The target is a PTS EIIB type-3 domain-containing protein from the Bacillus cereus group, and the sequence used may represent just one domain of it. The site is an exposed β-strand edge together with the largely hydrophobic surface and helices beside it. All structures and effects on binding described here are computational predictions, with no experimental measurement behind them.

Target sequence: MSQENNISSVISKNLETANILVVGGHNIWHERIKNNLPNALTLSQGENNIDSHSIRNMDIICVETTFMNHPVYNKIKKLNIDIPIVYTKVQQDVDDLLLELSKLV

Starting design, a 72-residue minibinder: GASESYMEITIEVPPVDDDLESKARLIFRVSSFLLDFGVDGEAIYEIADKISKNPGERKEFNFRVPRSKILQ

The predicted pose of the binder on its target:
Amino acid sequence: MSQENNISSVISKNLETANILVVGGHNIWHERIKNNLPNALTLSQGENNIDSHSIRNMDIICVETTFMNHPVYNKIKKLNIDIPIVYTKVQQDVDDLLLELSKLV
Amino acid sequence: GASESYMEITIEVPPVDDDLESKARLIFRVSSFLLDFGVDGEAIYEIADKISKNPGERKEFNFRVPRSKILQ
Repeated sequence: MSQENNISSVISKNLETANILVVGGHNIWHERIKNNLPNALTLSQGENNIDSHSIRNMDIICVETTFMNHPVYNKIKKLNIDIPIVYTKVQQDVDDLLLELSKLV
Repeated sequence: GASESYMEITIEVPPVDDDLESKARLIFRVSSFLLDFGVDGEAIYEIADKISKNPGERKEFNFRVPRSKILQ
């Protein structure tokens, strides 16, 4: 019998020690990140003081594109790193939006 | 009335060396993050399989997850 449950448990535990960089987003997003990933390094829009060594030391980079931190993102792309990059974007369901708009007519 | 928000998640996975340790390390990092972001285990398993079978290729995966499931 395979050890599939062992793999899932190891995956969950390893995130607690991972070096995670979160770039962009506004304060509410960073509060949710810190509550669940307390060791994550967050750089909101306008915070751009990070050097190349720190970026290369990350295990995962998360880029929030709704409130983009362009200077840090451009720096990350220029470094051409071999680190997974997760892009997030907030979207609203179009059908729900149309329903809300219809209430205003 | 509030509309339900979704988060579109796109993960760009770099190429990785074709050895067990390198593939496992990449799979662990990706899987752990996506699980916390509400991506289901079946989708994560499929990503791991693609990394394992084609490690030298850059990959991109896209998900839509209700914001209520993310980091909750």

In the starting model, the binder's first strand pairs with the target's edge strand through backbone hydrogen bonds, from binder Tyr6, Glu8, Thr10 and Glu12 to target Gln91, Lys89, Tyr87 and Ile85, respectively. The binder's first helix covers the adjacent surface, and its C-terminal loop lies near target Trp29 and Arg32. Each variant is made from, and compared with, the best design so far, called the template. Edits always refer to binder positions.

The variant p.Asp40Glu is inferior to the starting design by the score. Binder Asp40 lies in a loop and has no persistent contact with the target. Glutamate keeps the charge and adds one methylene group, yet the variant cannot be placed on the target with confidence. The contacts do not explain this result.

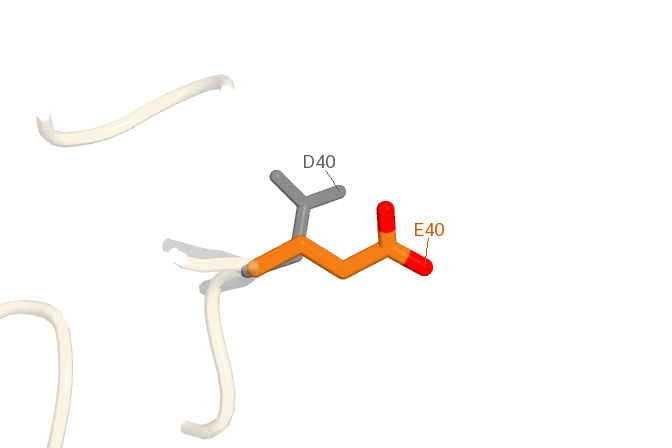
The p.Asp40Glu variant overlaid on the template's pose, with the old side chain gray and the new one orange; target residues, blue in the close-ups, are too distant to be drawn here. Each close-up shows one of several predicted models, with close polar atoms joined by dashes; some don't hold up in repeat predictions, and the text doesn't count them.

With p.Arg67Leu, predicted affinity increases. In the binder's C-terminal loop, Arg67 packs against target Val90 and makes a backbone hydrogen bond to target Arg32, but it also holds its positive charge close to that arginine. Leu67 only grazes target Val90 and Leu97, so relief of charge repulsion is a likelier explanation than better packing. Elsewhere, binder Ser5 gains a hydrogen bond to target Gln92, and binder Leu71 trades its contacts with target Ile33 and Asn36 for one with Leu101. This variant becomes the template.

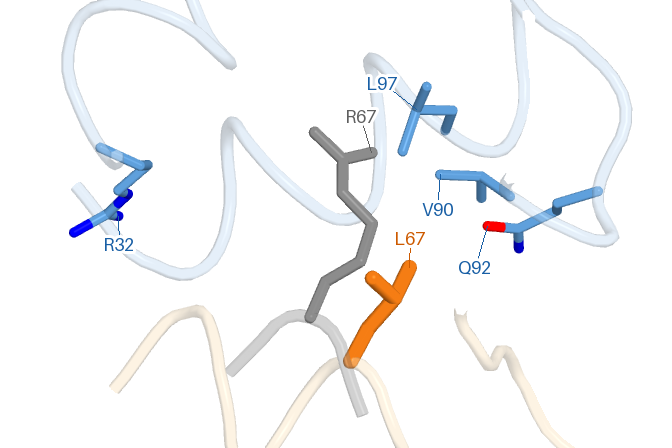
The p.Arg67Leu edit with target Arg32, Val90, Gln92 and Leu97.

The edit p.Glu8Asp is predicted to destabilize the complex severely. Binder Glu8 belongs to the paired strand, where its backbone bonds to target Lys89 while its side chain packs against and hydrogen-bonds to target Gln91. No reliable binding mode emerges with Asp8. Aspartate has a shorter reach and is less suited to β-strands, either of which could weaken the pairing.

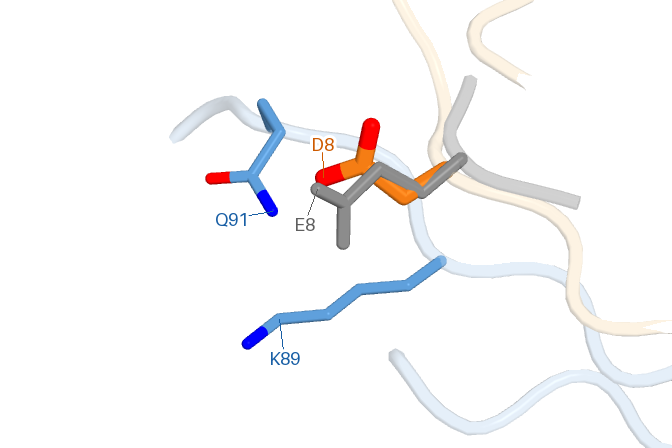
The p.Glu8Asp variant overlaid on the template's pose, beside target Lys89 and Gln91.

For p.Ser5His, the score is essentially unchanged. Binder Ser5, in the loop before the first strand, hydrogen-bonds to target Gln92. His5 instead rests against target Gln92, Asp96 and Glu100, while binder Leu71 loses its contact with target Leu101. The broader contact may simply offset what is lost, and the edit is not kept.

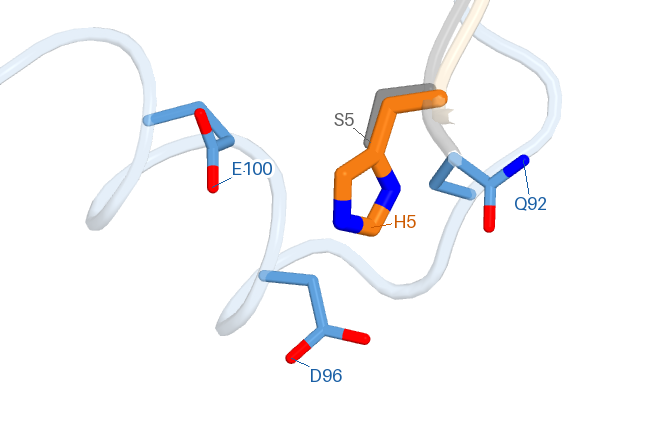
The p.Ser5His edit with target Gln92, Asp96 and Glu100.

Predicted affinity decreases sharply with p.Ser32Ile. Binder Ser32, on the first helix, packs against target Leu15 and hydrogen-bonds to the backbone of target Ile11. The isoleucine variant has no dependable placement on the target. Although the neighboring side chains are hydrophobic, the two helices probably approach too closely here to admit a bulky, branched residue.

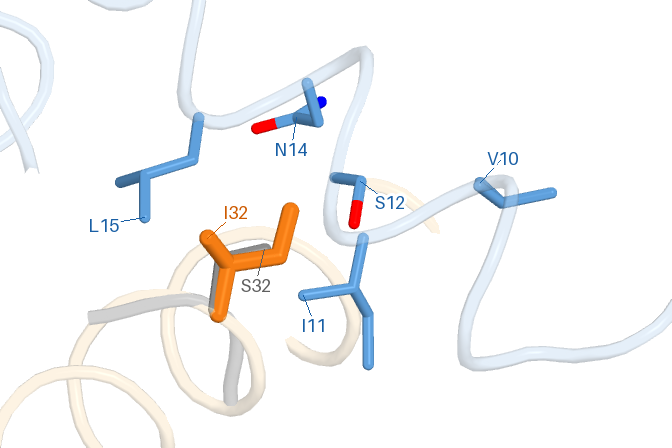
The p.Ser32Ile variant overlaid on the template's pose, near target Val10, Ile11, Ser12, Asn14 and Leu15.

The variant p.Leu71Ser is inferior by the score. Near the binder's C terminus, Leu71 packs against target Trp29, Arg32, Leu101 and Leu104, whereas Ser71 keeps no lasting contact. The hydrogen bond from binder Ser5 to target Gln92 also disappears, as does the packing of binder Leu35 on target Ile11. A small polar side chain seems unable to hold the tail against this mostly nonpolar patch.

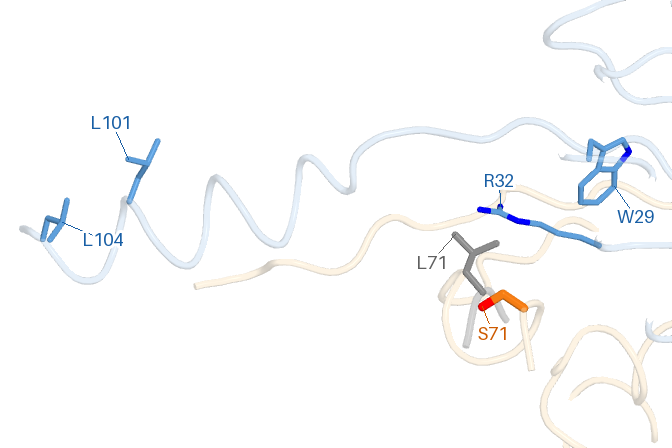
The p.Leu71Ser edit with target Trp29, Arg32, Leu101 and Leu104.

A large decrease in predicted affinity follows p.Phe33Ile. From the binder's first helix, Phe33 reaches into a hydrophobic cluster formed by target Ile20, Leu37, Ile60, Cys62 and Val86. With Ile33, the arrangement of the complex becomes uncertain. Hydrophobicity alone is apparently insufficient, since the shorter, β-branched side chain is unlikely to fill the space occupied by the flat ring.

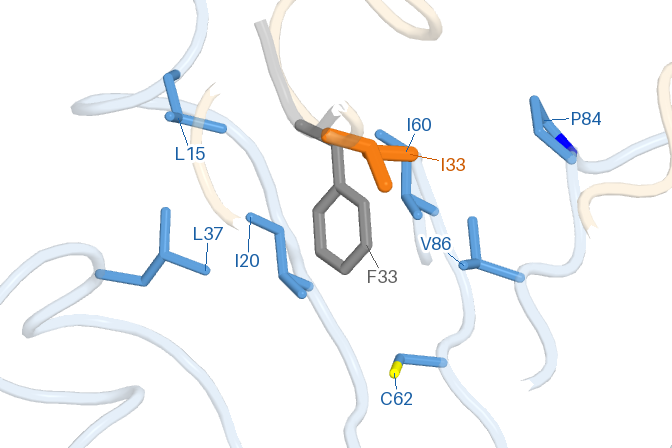
The p.Phe33Ile variant overlaid on the template's pose, among target residues including Ile20, Leu37, Ile60, Cys62 and Val86.

The edit p.Ile70Val is predicted to stabilize the complex substantially. In the template, binder Ile70 of the C-terminal loop makes only marginal contact with target Trp29. Val70 packs against that tryptophan and forms a backbone hydrogen bond to target Arg32. Its neighbor, binder Leu71, leaves target Leu101 and regains target Ile33 and Asn36. Removing one carbon appears to let the tail settle more closely along this target helix. The variant, which also carries Leu67, is the new template.

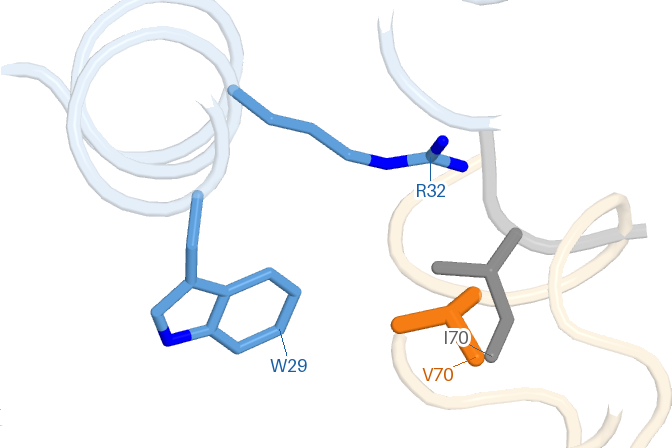
The p.Ile70Val edit with target Trp29 and Arg32.

By the score, p.Ser32Val is far inferior. Binder Ser32 now packs against target Ile11 and Leu15, and replacing it with valine leaves no credible model of the complex. Valine is smaller than isoleucine but shares its branch next to the backbone, so it probably crowds the same narrow gap.

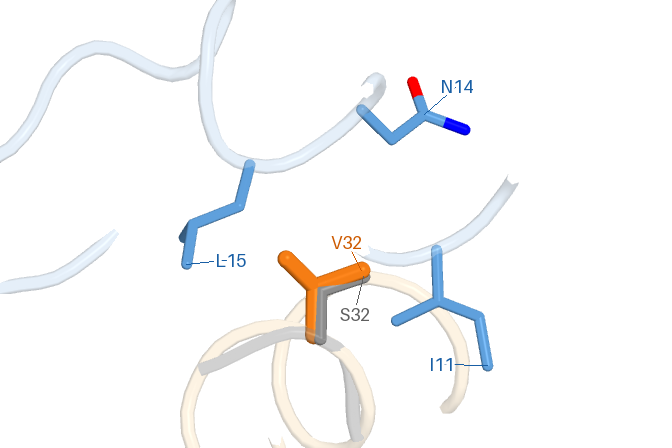
The p.Ser32Val variant overlaid on the template's pose, near target Ile11, Asn14 and Leu15.

With p.Ser32Pro, predicted affinity decreases markedly. The fit of binder Ser32 against target Ile11 and Leu15 gives way to a poorly defined binding mode. The proline ring adds bulk close to the backbone, and its lack of an amide hydrogen may also distort the binder's helix.

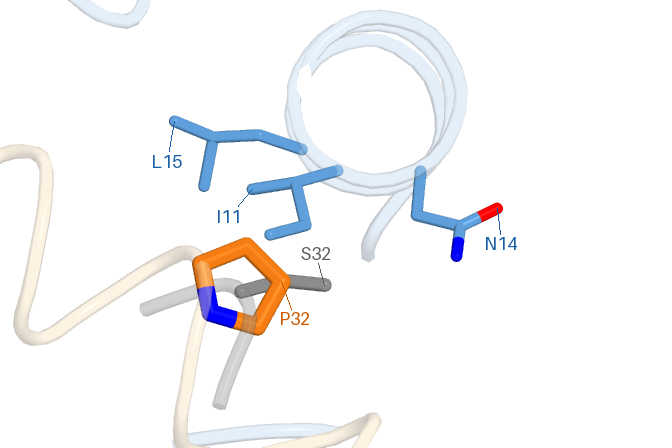
The p.Ser32Pro edit with target Ile11, Asn14 and Leu15.

The edit p.Ser32Asp is predicted to destabilize the complex strongly. Once more, the variant cannot be positioned reliably. Aspartate is larger than serine and would bring a charge against the nonpolar target Ile11 and Leu15. Since the replacements tried here so far differ widely in chemistry, lack of space is the simplest shared explanation.

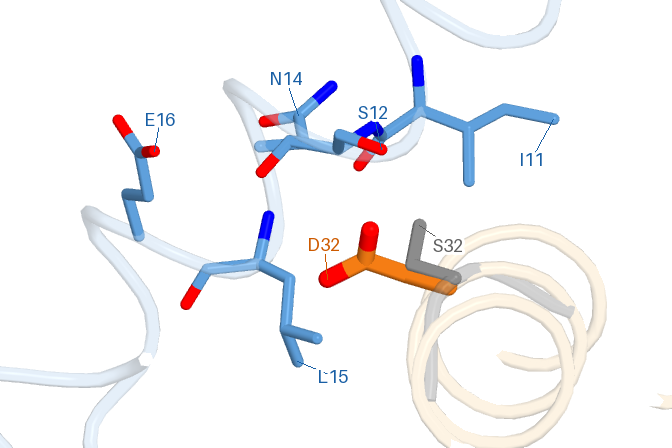
The p.Ser32Asp variant overlaid on the template's pose, near target Ile11, Ser12, Asn14, Leu15 and Glu16.

The variant p.Phe37Met is superior by the score. Binder Phe37, on the first helix, packs against target Trp29, and Met37 does the same. A flexible hydrophobic chain may adapt to the indole ring more readily than a rigid phenyl group, but no new contact accounts for the gain, and a salt bridge between binder Glu12 and target Lys77 is lost. Met37 joins Leu67 and Val70 in the template.

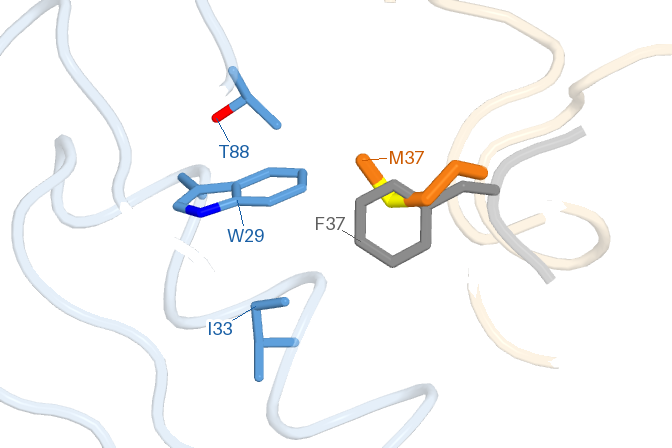
The p.Phe37Met edit with target Trp29, Ile33 and Thr88.

Predicted affinity decreases steeply with p.Leu71Glu. In this template, binder Leu71 packs against target Trp29, Arg32, Ile33, Asn36 and Leu37 and makes a backbone hydrogen bond to Asn36. Glu71 sustains none of these contacts, despite the opposite charge on target Arg32. Binder Val70 also loses target Trp29, and binder Thr10 no longer packs on target Tyr87, although binder Phe33 gains target Leu37. Together with the serine variant, this suggests that position 71 anchors the tail through hydrophobic packing.

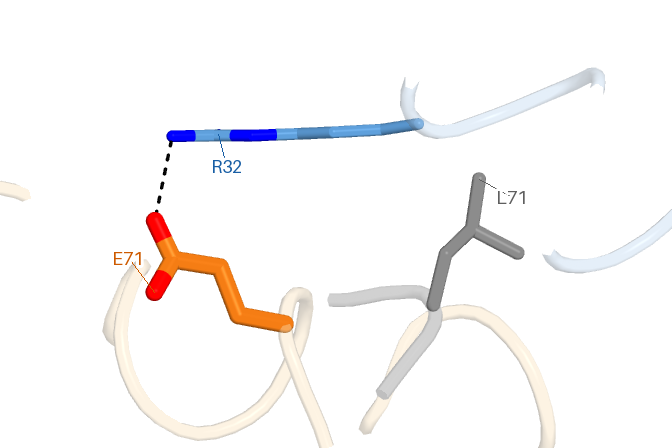
The p.Leu71Glu edit near target Arg32, with the template binder overlaid on the variant's pose.

The edit p.Ser32Gly leaves predicted affinity about level. Binder Ser32 packs against target Leu15, whereas Gly32 only brushes Ile11 and Leu15. Other contacts shift in both directions: binder Phe28, Phe33 and Asp36 gain contacts with target Ile11, Leu37 and Arg32, respectively, while binder Thr10 and Leu71 lose some packing. Tolerance of glycine suggests that small size matters more here than the serine hydroxyl. The template keeps Ser32.

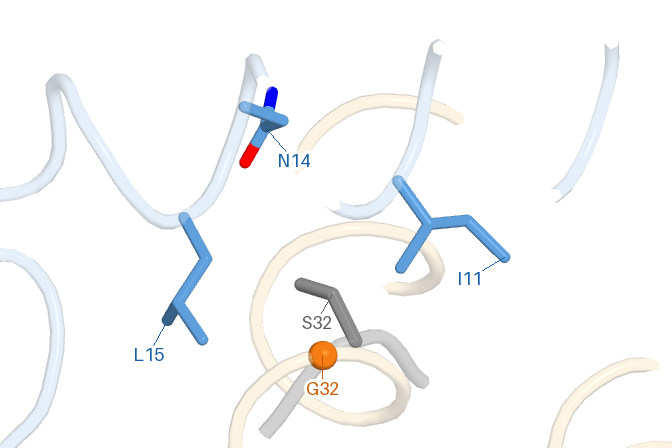
The p.Ser32Gly edit with target Ile11, Asn14 and Leu15.

The variant p.Gly41Lys is comparable to the template by the score. Position 41 lies in the binder's second helix, and neither glycine nor lysine makes sustained contact with the target. The salt bridge between binder Glu12 and target Lys77 returns without evident benefit, and the edit is not carried forward.

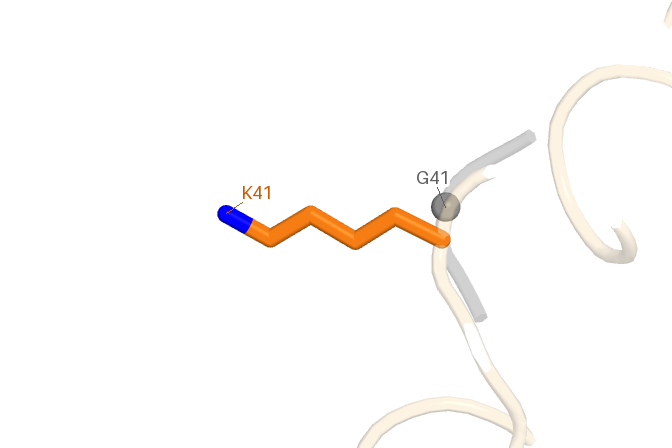
The p.Gly41Lys edit, with no target residue near enough to be drawn.

For p.Leu35His, the predicted stability of the complex changes little. Binder Leu35, on the first helix, packs against target Ile11, a contact that the more polar His35 does not maintain. That packing seems to contribute little, and the template is unchanged.

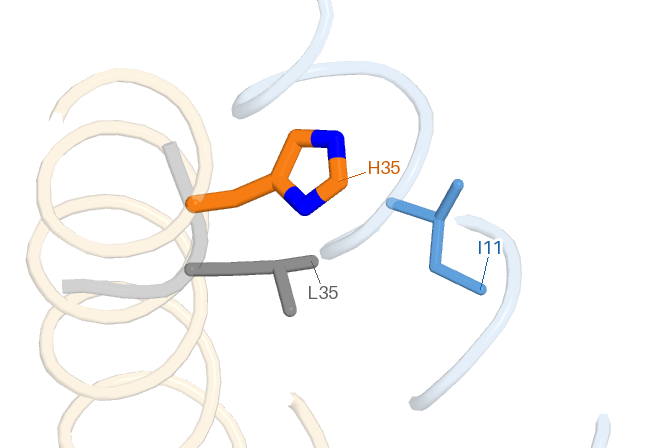
The p.Leu35His edit with target Ile11.

With p.Leu35Ser, predicted affinity is much the same as in the template. The small Ser35 likewise gives up the contact that binder Leu35 makes with target Ile11. Two dissimilar polar residues are thus accepted, which suggests that the position is peripheral to the interface. Leu35 is retained.

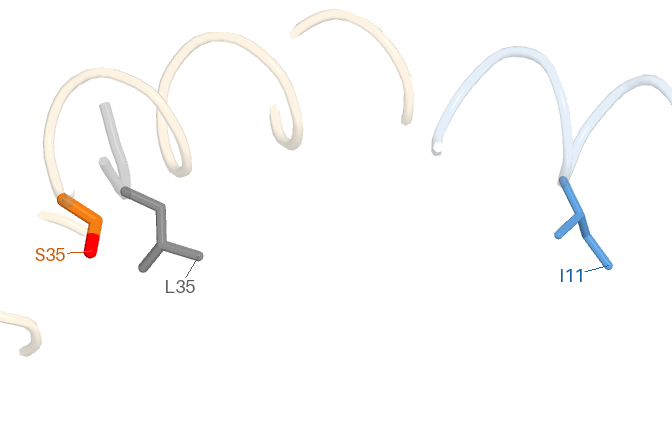
The p.Leu35Ser edit with target Ile11.

The edit p.Phe28Trp is neutral by the score. On the binder's first helix, Phe28 makes only slight contact with target Asn14, while the larger Trp28 packs against target Leu15. There appears to be room for the bigger ring, but its added contact brings no clear advantage, and it is not adopted.

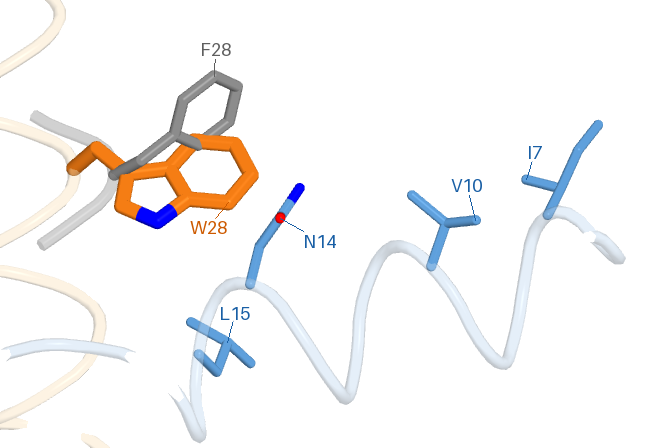
The p.Phe28Trp edit with target Ile7, Val10, Asn14 and Leu15.

The best design overall is p.Phe37Met + p.Arg67Leu + p.Ile70Val. It is far superior to the starting design by the score, and its interface is predicted with confidence.

Final sequence: GASESYMEITIEVPPVDDDLESKARLIFRVSSFLLDMGVDGEAIYEIADKISKNPGERKEFNFRVPLSKVLQ

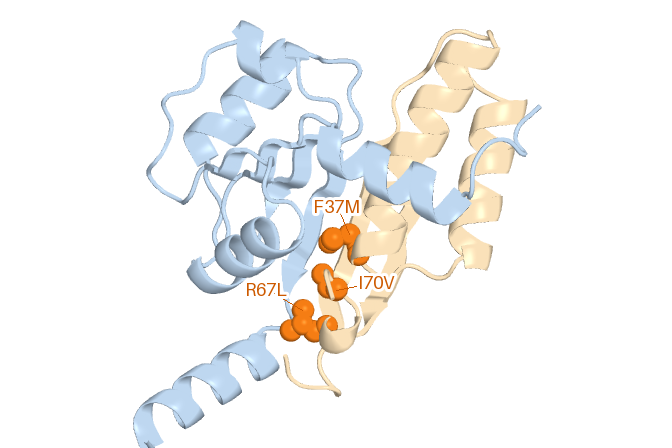
The whole final complex, with the target pale blue, the binder pale orange and the side chains changed by p.Phe37Met + p.Arg67Leu + p.Ile70Val as orange spheres.

For this target, the predictions favor a binder that pairs a strand with the exposed edge from target Ile85 to Gln91 and covers the adjoining hydrophobic surface with a helix. In the strand, binder position 8 favors glutamate over aspartate. In the helix, position 33 favors the phenylalanine ring over isoleucine against target Ile20, Ile60, Cys62 and Val86, and position 32 calls for a very small residue, serine or glycine, facing target Ile11 and Leu15. The modelled interface also retains binder Pro14, Leu26 and Val30 around target Pro84, and a salt bridge from binder Arg29 to target Asp59, although these positions were not varied.

Around target Trp29, the predictions favor nonpolar side chains of moderate size: methionine at binder position 37, valine at 70 and leucine at 71, with leucine at 67 removing a positive charge near target Arg32. Binder positions 5, 28, 35 and 41 accept the replacements tried without clear gain. The predictions disfavor larger residues at position 32, polar or charged residues at 71, arginine at 67 and, for reasons the contacts do not reveal, glutamate at 40.